User: How can a nanobody grip a site that mixes oily side chains, backbone groups needing hydrogen bonds, and charges? The target is a nitrogen-fixing NifU domain protein from Thermotogota.

Target: MTYSEKFKQLFMYPAHANQIDYTHTAEVVYPEHGDRVRIFVKLENFLIKDISFKAIGCPRVIAASEALCRLVNGKNINIALEINEEHIRQEMDFHDKEFKCIMAPVEALKKALSKLENE

Starting nanobody: EVQLVESGGGLVKPGGSLRLSCAASGFILSSYNLAWFRQAPGKEREFVSAIISAGVIAYVDSVKGRFTISRDNAKNSLYLQMNSLRAEDTAVYYCAAASSSWYGSDYKMYWGQGTLVTVSS

Computed backbone of the complex, before any changes:
Amino acid sequence: MTYSEKFKQLFMYPAHANQIDYTHTAEVVYPEHGDRVRIFVKLENFLIKDISFKAIGCPRVIAASEALCRLVNGKNINIALEINEEHIRQEMDFHDKEFKCIMAPVEALKKALSKLENE
Amino acid sequence: EVQLVESGGGLVKPGGSLRLSCAASGFILSSYNLAWFRQAPGKEREFVSAIISAGVIAYVDSVKGRFTISRDNAKNSLYLQMNSLRAEDTAVYYCAAASSSWYGSDYKMYWGQGTLVTVSS
């Protein structure tokens, strides 16, 4: 599989792959391939003040996690909750429709935002 | 001078295991993104696994669940534990280090000499 340069940059040099001070976190696991994504969010007054991820998985899951972070960092929760598959595919420059695992970070983000702070 | 030296390659039967090591000298591994690549005869060098940060680890699809990348900062070394080996894993395996410092297009990747892994019955 050939990946674009934009995709490779997101996968190889993610800017949001660090530990942050957070208020909300959640993890999604895809058992068939063993992919794991955890999203960390610092949420203040409905604003995503900071976001990061940790992951074990394929280049696609890592690139998608970084893409999501770039799309929603600094945004209101309303915008984050409306991120869909096409938003992620455009941001990561990856259009192969057979790989649904790219939505794992979106699922983790929505799960984290549904939790009470410090839970 | 930055040097990466791989070891641990050899001949192994299908289903067997090998542990590859990569000893680094002239630099501190924690400052670098670390990876394993491989090159089978007649093929391009392909990505196998990487440690991009303490909590971000990547594997190519064909090795997930079978290979485990790790590092030991005290020994300044990178490892690849290879289990359930298959004939298709036969290749020269290369250790690679990439600076985590970003200066536009000044990114560089450093390579070891490679270690041969042959999986054959």

Model: It has to cover the oily surfaces while giving polar groups partners to replace water. Here the binder's CDR2 pairs with the backbone of target Ala55 and Gly57, while framework Asp61 and Lys64 form salt bridges with target Arg60 and Asp35. All structures and binding effects here are computed predictions, not laboratory measurements. Numbering is sequential along each chain, following no antibody scheme.

User: In the binder's CDR2, Ala58 touches target Phe11, while Tyr59 rests on target Ile56 and pairs with Gly57's backbone. Does A58M with Y59F hold the target more firmly?

Model: No, far less firmly in the prediction, so the start stays. No reliable pose emerges. Methionine may crowd target Phe11, but neither substitution is isolated.

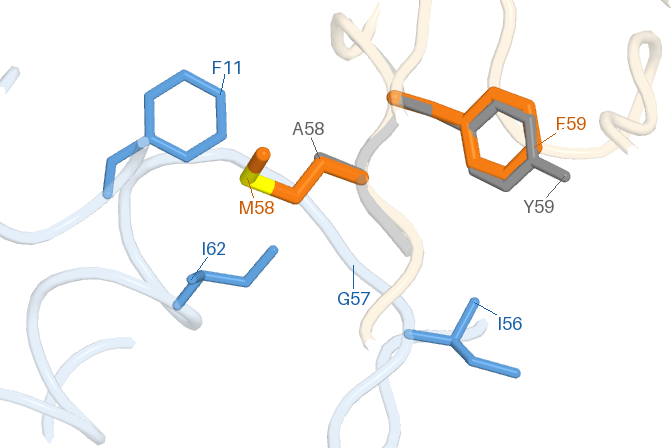
A58M and Y59F overlaid on the earlier pose, with old side chains gray, new ones orange, and target Phe11, Ile56, Gly57 and Ile62 blue. The close-ups each come from a single predicted structure, whose polar contacts are dashed; the text counts only contacts that most of the models share.

User: Binder Ser53 in CDR2 hydrogen-bonds to the backbone of target Ala17. Would S53A bind any differently?

Model: Yes, it is predicted to bind more strongly and becomes the best design so far. Ala53 only grazes target Ala17, but binder Ala54 gains a backbone hydrogen bond to target Lys54, and binder Val56 trades Ala17 for Lys54. Releasing the serine's bond may let CDR2 settle against the target strand.

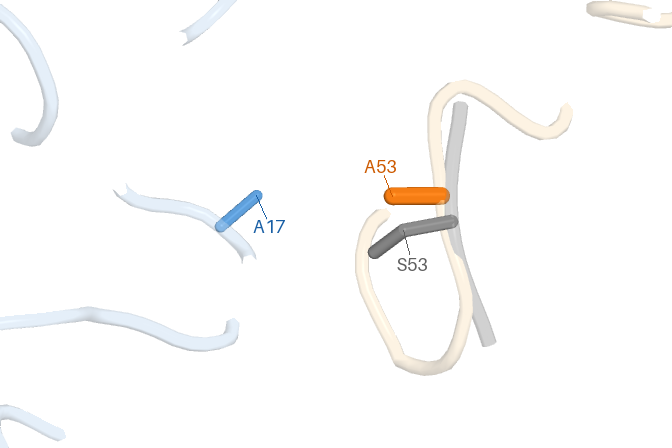
S53A beside target Ala17.

User: In CDR2, Val56 nestles against target Phe53, Lys54 and Ile62, while Ile57 touches target Ile56 and makes the backbone pairing. Does adding V56D with I57Y do anything to binding?

Model: Yes, it greatly weakens predicted binding, leaving no trustworthy pose. Burying aspartate's charge among oily groups is probably costly, though the bulky tyrosine could contribute.

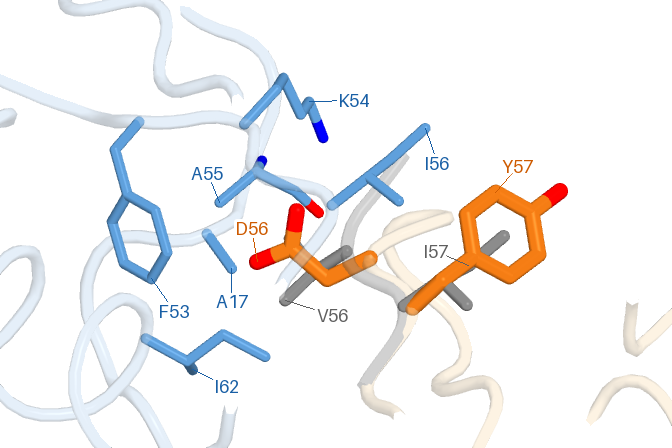
V56D and I57Y overlaid on the earlier pose near target Phe53, Ile56 and Ile62.

User: At those same positions, how does V56L with I57V fare against the best design so far?

Model: It is predicted to fare far worse, with no dependable placement. Both residues stay hydrophobic, which suggests that shape matters too.

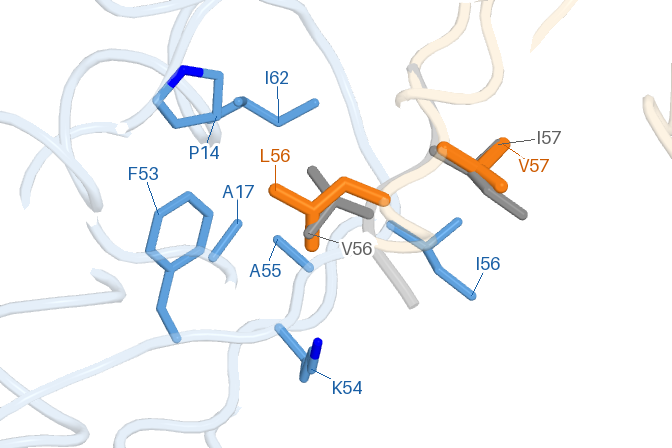
V56L and I57V overlaid on the earlier pose near target Phe53, Ile56 and Ile62.

User: Binder Ile52 in CDR2 contacts target Phe11, Met12 and Pro14, and Trp102 in CDR3 lies against target Gln9 and Tyr13. Is I52L with W102F an improvement or a regression?

Model: A large predicted regression, with no clear pose to explain it. Shifted branching, a smaller ring, or both may spoil the fit.

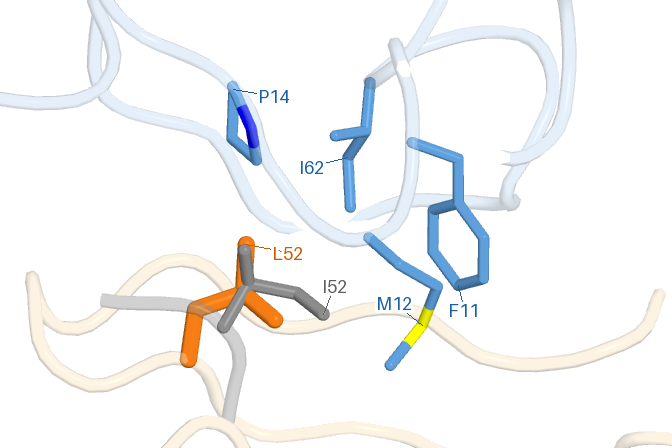
I52L beside target Phe11, Met12 and Pro14.

User: Does I52L at that patch, paired with I57Q beside target Ile56, leave the target bound more firmly?

Model: No, far less firmly as modelled, and the arrangement is uncertain. Polar glutamine may cover target Ile56 poorly, but I52L could also be responsible.

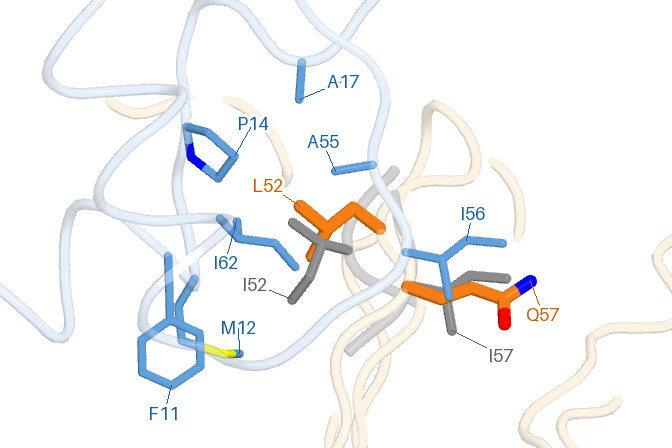
I57Q and I52L near target Phe11, Pro14 and Ile56.

User: Binder Ile57 and Tyr59 both lean on target Ile56. Would I57M with Y59S bind any differently?

Model: Yes, it is expected to bind far more weakly, and it finds no convincing pose. A flexible methionine and a small serine plausibly give target Ile56 too little support.

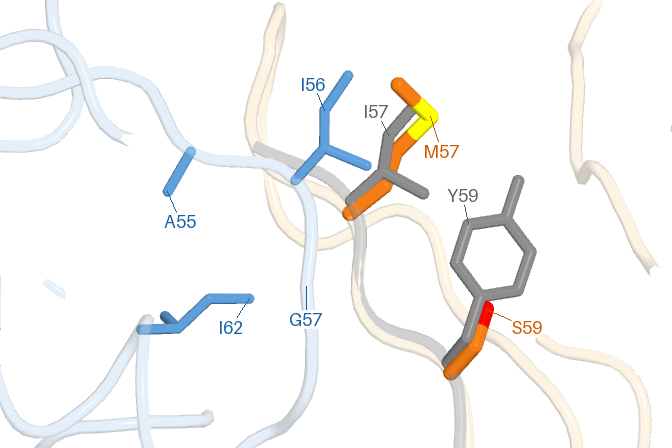
I57M and Y59S near target Ala55, Ile56 and Gly57.

User: Binder Ile52 and Val56 meet target Phe11 and Phe53, respectively. Does I52E with V56I affect binding at all?

Model: Yes, computed binding weakens sharply, and the contacts cannot be read reliably. Charge on an oily patch or extra bulk at binder position 56 could each account for it.

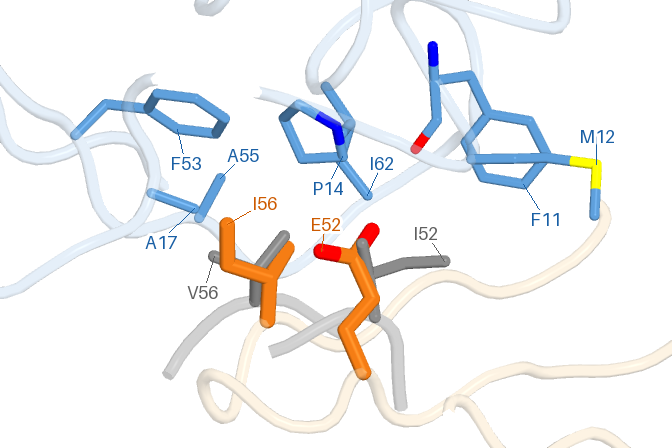
I52E and V56I overlaid on the earlier pose near target Phe11, Pro14 and Phe53.

User: Binder Asn33 in CDR1 hydrogen-bonds to target Met12's backbone, and Trp102 covers target Gln9 and Tyr13. How does N33F with W102I fare?

Model: It fares worse in the prediction. Phe33 touches target Phe11 and Met12 without the hydrogen bond, Ile102 has no lasting contact, and binder Ile52 loses Met12. Binder Phe47 reaches target Pro59, and Ser99 and Ser100 engage target Tyr13, but these gains apparently fall short of the losses.

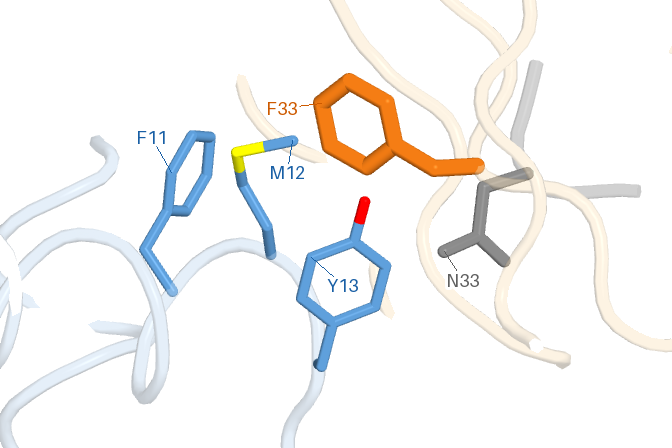
N33F beside target Phe11, Met12 and Tyr13.

User: Binder Tyr59 lays its side chain on target Ile56. Is Y59I alone an improvement or a regression?

Model: A predicted regression. The backbone bond to target Gly57 survives, but the Ile56 contact disappears. Isoleucine, although oily, probably lacks the ring's reach.

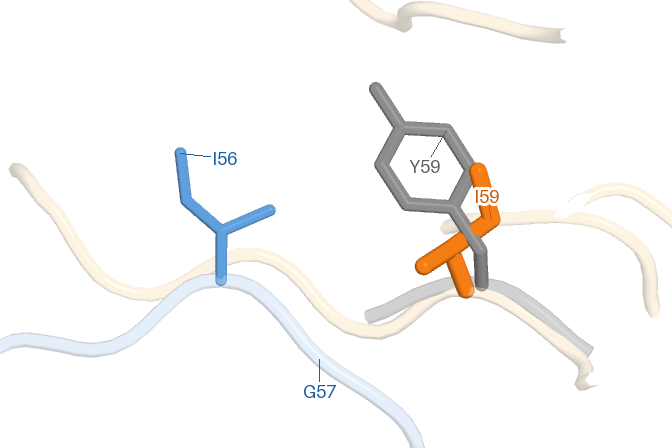
Y59I beside target Ile56 and Gly57.

User: Does I52Y, replacing the isoleucine against target Phe11, Met12 and Pro14, give a firmer hold?

Model: No, the modelled hold is looser. Tyr52 still touches target Phe11 and Pro14 and hydrogen-bonds to Phe11's backbone. However, binder Gly55 loses its backbone bond to target Ala55, while binder Val56 and Tyr59 leave target Ile62 and Ile56, respectively. The larger ring seems to lever CDR2 away from the strand.

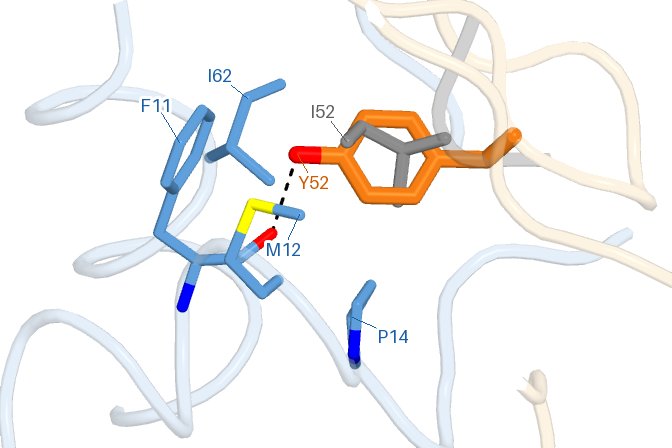
I52Y beside target Phe11, Met12 and Pro14.

User: Binder Val56 sits among target Phe53, Lys54 and Ile62. Would V56L by itself bind any differently?

Model: Yes, far more weakly by prediction, with no credible pose. The space probably cannot take a longer side chain. This substitution could suffice to explain the earlier result with I57V.

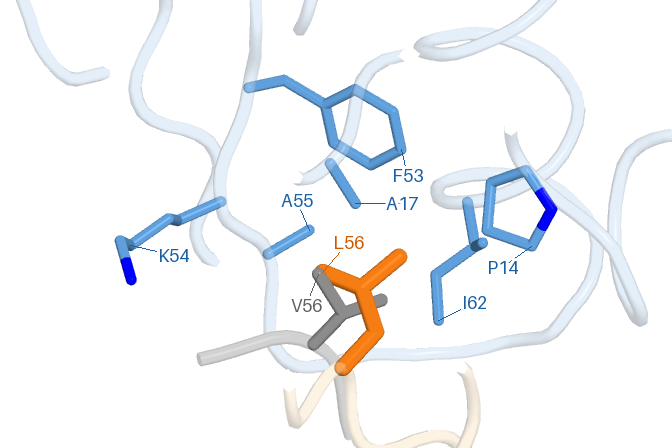
V56L among target Phe53, Lys54 and Ile62.

User: Back at binder Asn33, bonded to target Met12, and Trp102, against target Gln9 and Tyr13, does N33K with W102L do anything?

Model: Yes, it strengthens predicted binding, and both join S53A in the best design so far. Lys33 keeps the bond to target Met12's backbone and also lies against Met12 and Tyr13. Leu102 makes no persistent contact, while binder Phe47 gains target Pro59. Lysine may help by offering both a donor and a hydrocarbon stem, whereas phenylalanine offers only packing, but the credit cannot be divided between the substitutions.

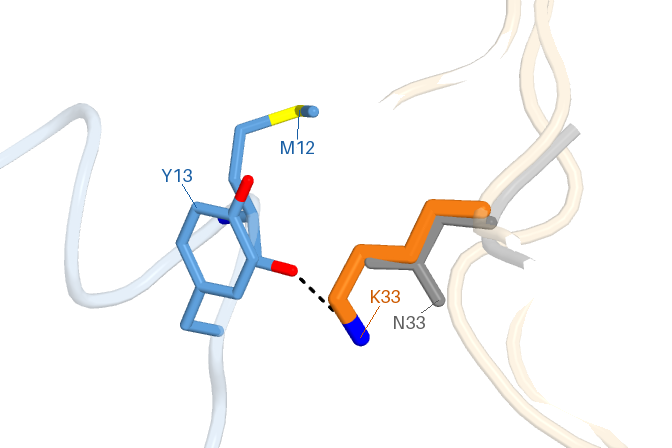
N33K beside target Met12 and Tyr13.

User: How does V56M fare, replacing the valine that touches target Phe53, Lys54 and Ile62?

Model: It is computed to fare far worse than the best design so far, without a settled pose. Even a flexible chain seems too long here, consistent with the leucine result.

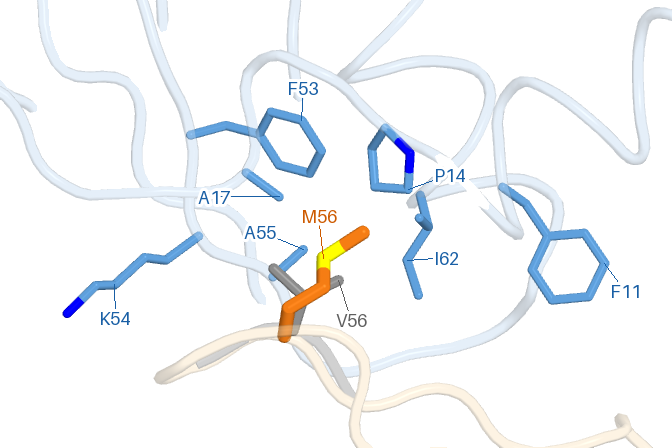
V56M among target Phe53, Lys54 and Ile62.

User: Binder Ile57 pairs with target Ala55 and Gly57 and touches Ile56, while Ser100 in CDR3 has no stable partner. Is I57L with S100N an improvement or a regression?

Model: A predicted improvement, so both are carried forward. Leu57 keeps the same contacts, Asn100 just brushes target Tyr13, and binder Phe47 loses target Pro59. These contacts do not explain the gain, and neither substitution is tested alone.

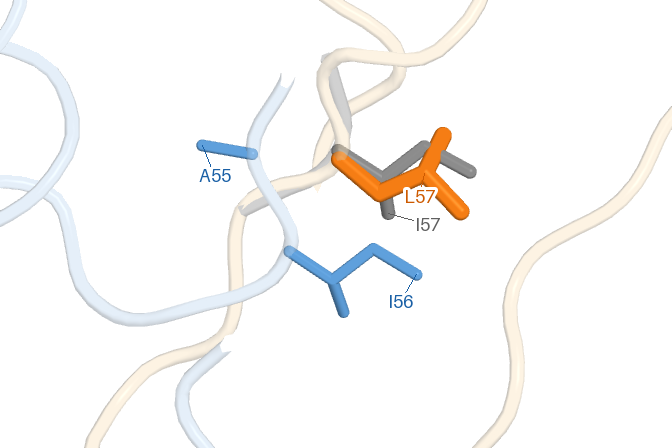
I57L beside target Ala55 and Ile56.

User: Binder Tyr59 still meets target Ile56 and Gly57. Does Y59K leave the target bound more firmly?

Model: No, less firmly in the prediction, so tyrosine stays. Lys59 keeps the backbone bond but loses target Ile56, and binder Lys64 slips off target Gly57. As with isoleucine, the missing ring is the likely cause.

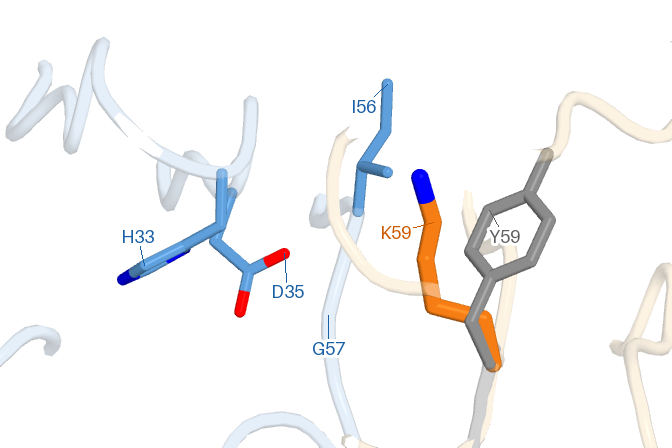
Y59K near target His33, Asp35, Ile56 and Gly57.

User: Which variant ranks best overall?

Model: The one carrying N33K, S53A, I57L, S100N and W102L. Its predicted binding is far better than the start's, and its modelled interface is moderately confident.

Its sequence is: EVQLVESGGGLVKPGGSLRLSCAASGFILSSYKLAWFRQAPGKEREFVSAIIAAGVLAYVDSVKGRFTISRDNAKNSLYLQMNSLRAEDTAVYYCAAASNSLYGSDYKMYWGQGTLVTVSS

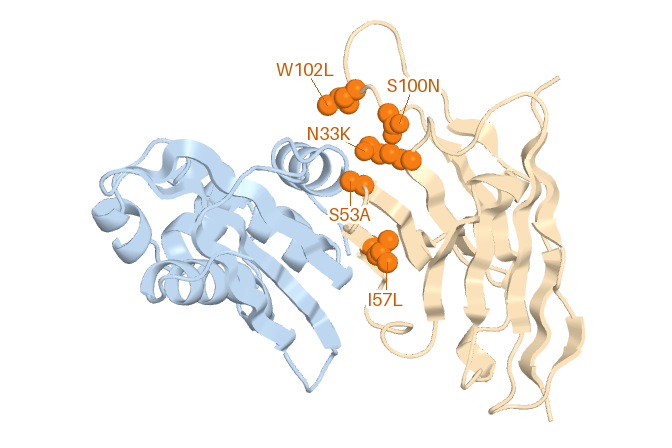
The whole final complex, with the target pale blue, the binder pale orange, and side chains that differ from the start as orange spheres.

User: What does this target want from a binder?

Model: The predictions favor a CDR2 whose backbone pairs with target Ala55 and Gly57, supported by closely fitting side chains. On the binder, that means isoleucine at 52 against the target's Phe11 patch, small alanine at 53, and compact valine at 56. Leucine at 57 and a tyrosine ring at 59 cover target Ile56, while binder Phe47 and Ala58 meet target Phe11.

Around that core, they favor binder Lys33, which both hydrogen-bonds and packs, in combination with Leu102, which does touch target Tyr13 in the final model. Binder Asp61 and Lys64 retain their salt bridges, though no variant tests them.

Single substitutions argue against longer chains at binder position 56, a bulky ring at 52, and removing the ring at 59. Acidic residues at 52 or 56 also look unfavorable, but that evidence comes only from paired substitutions.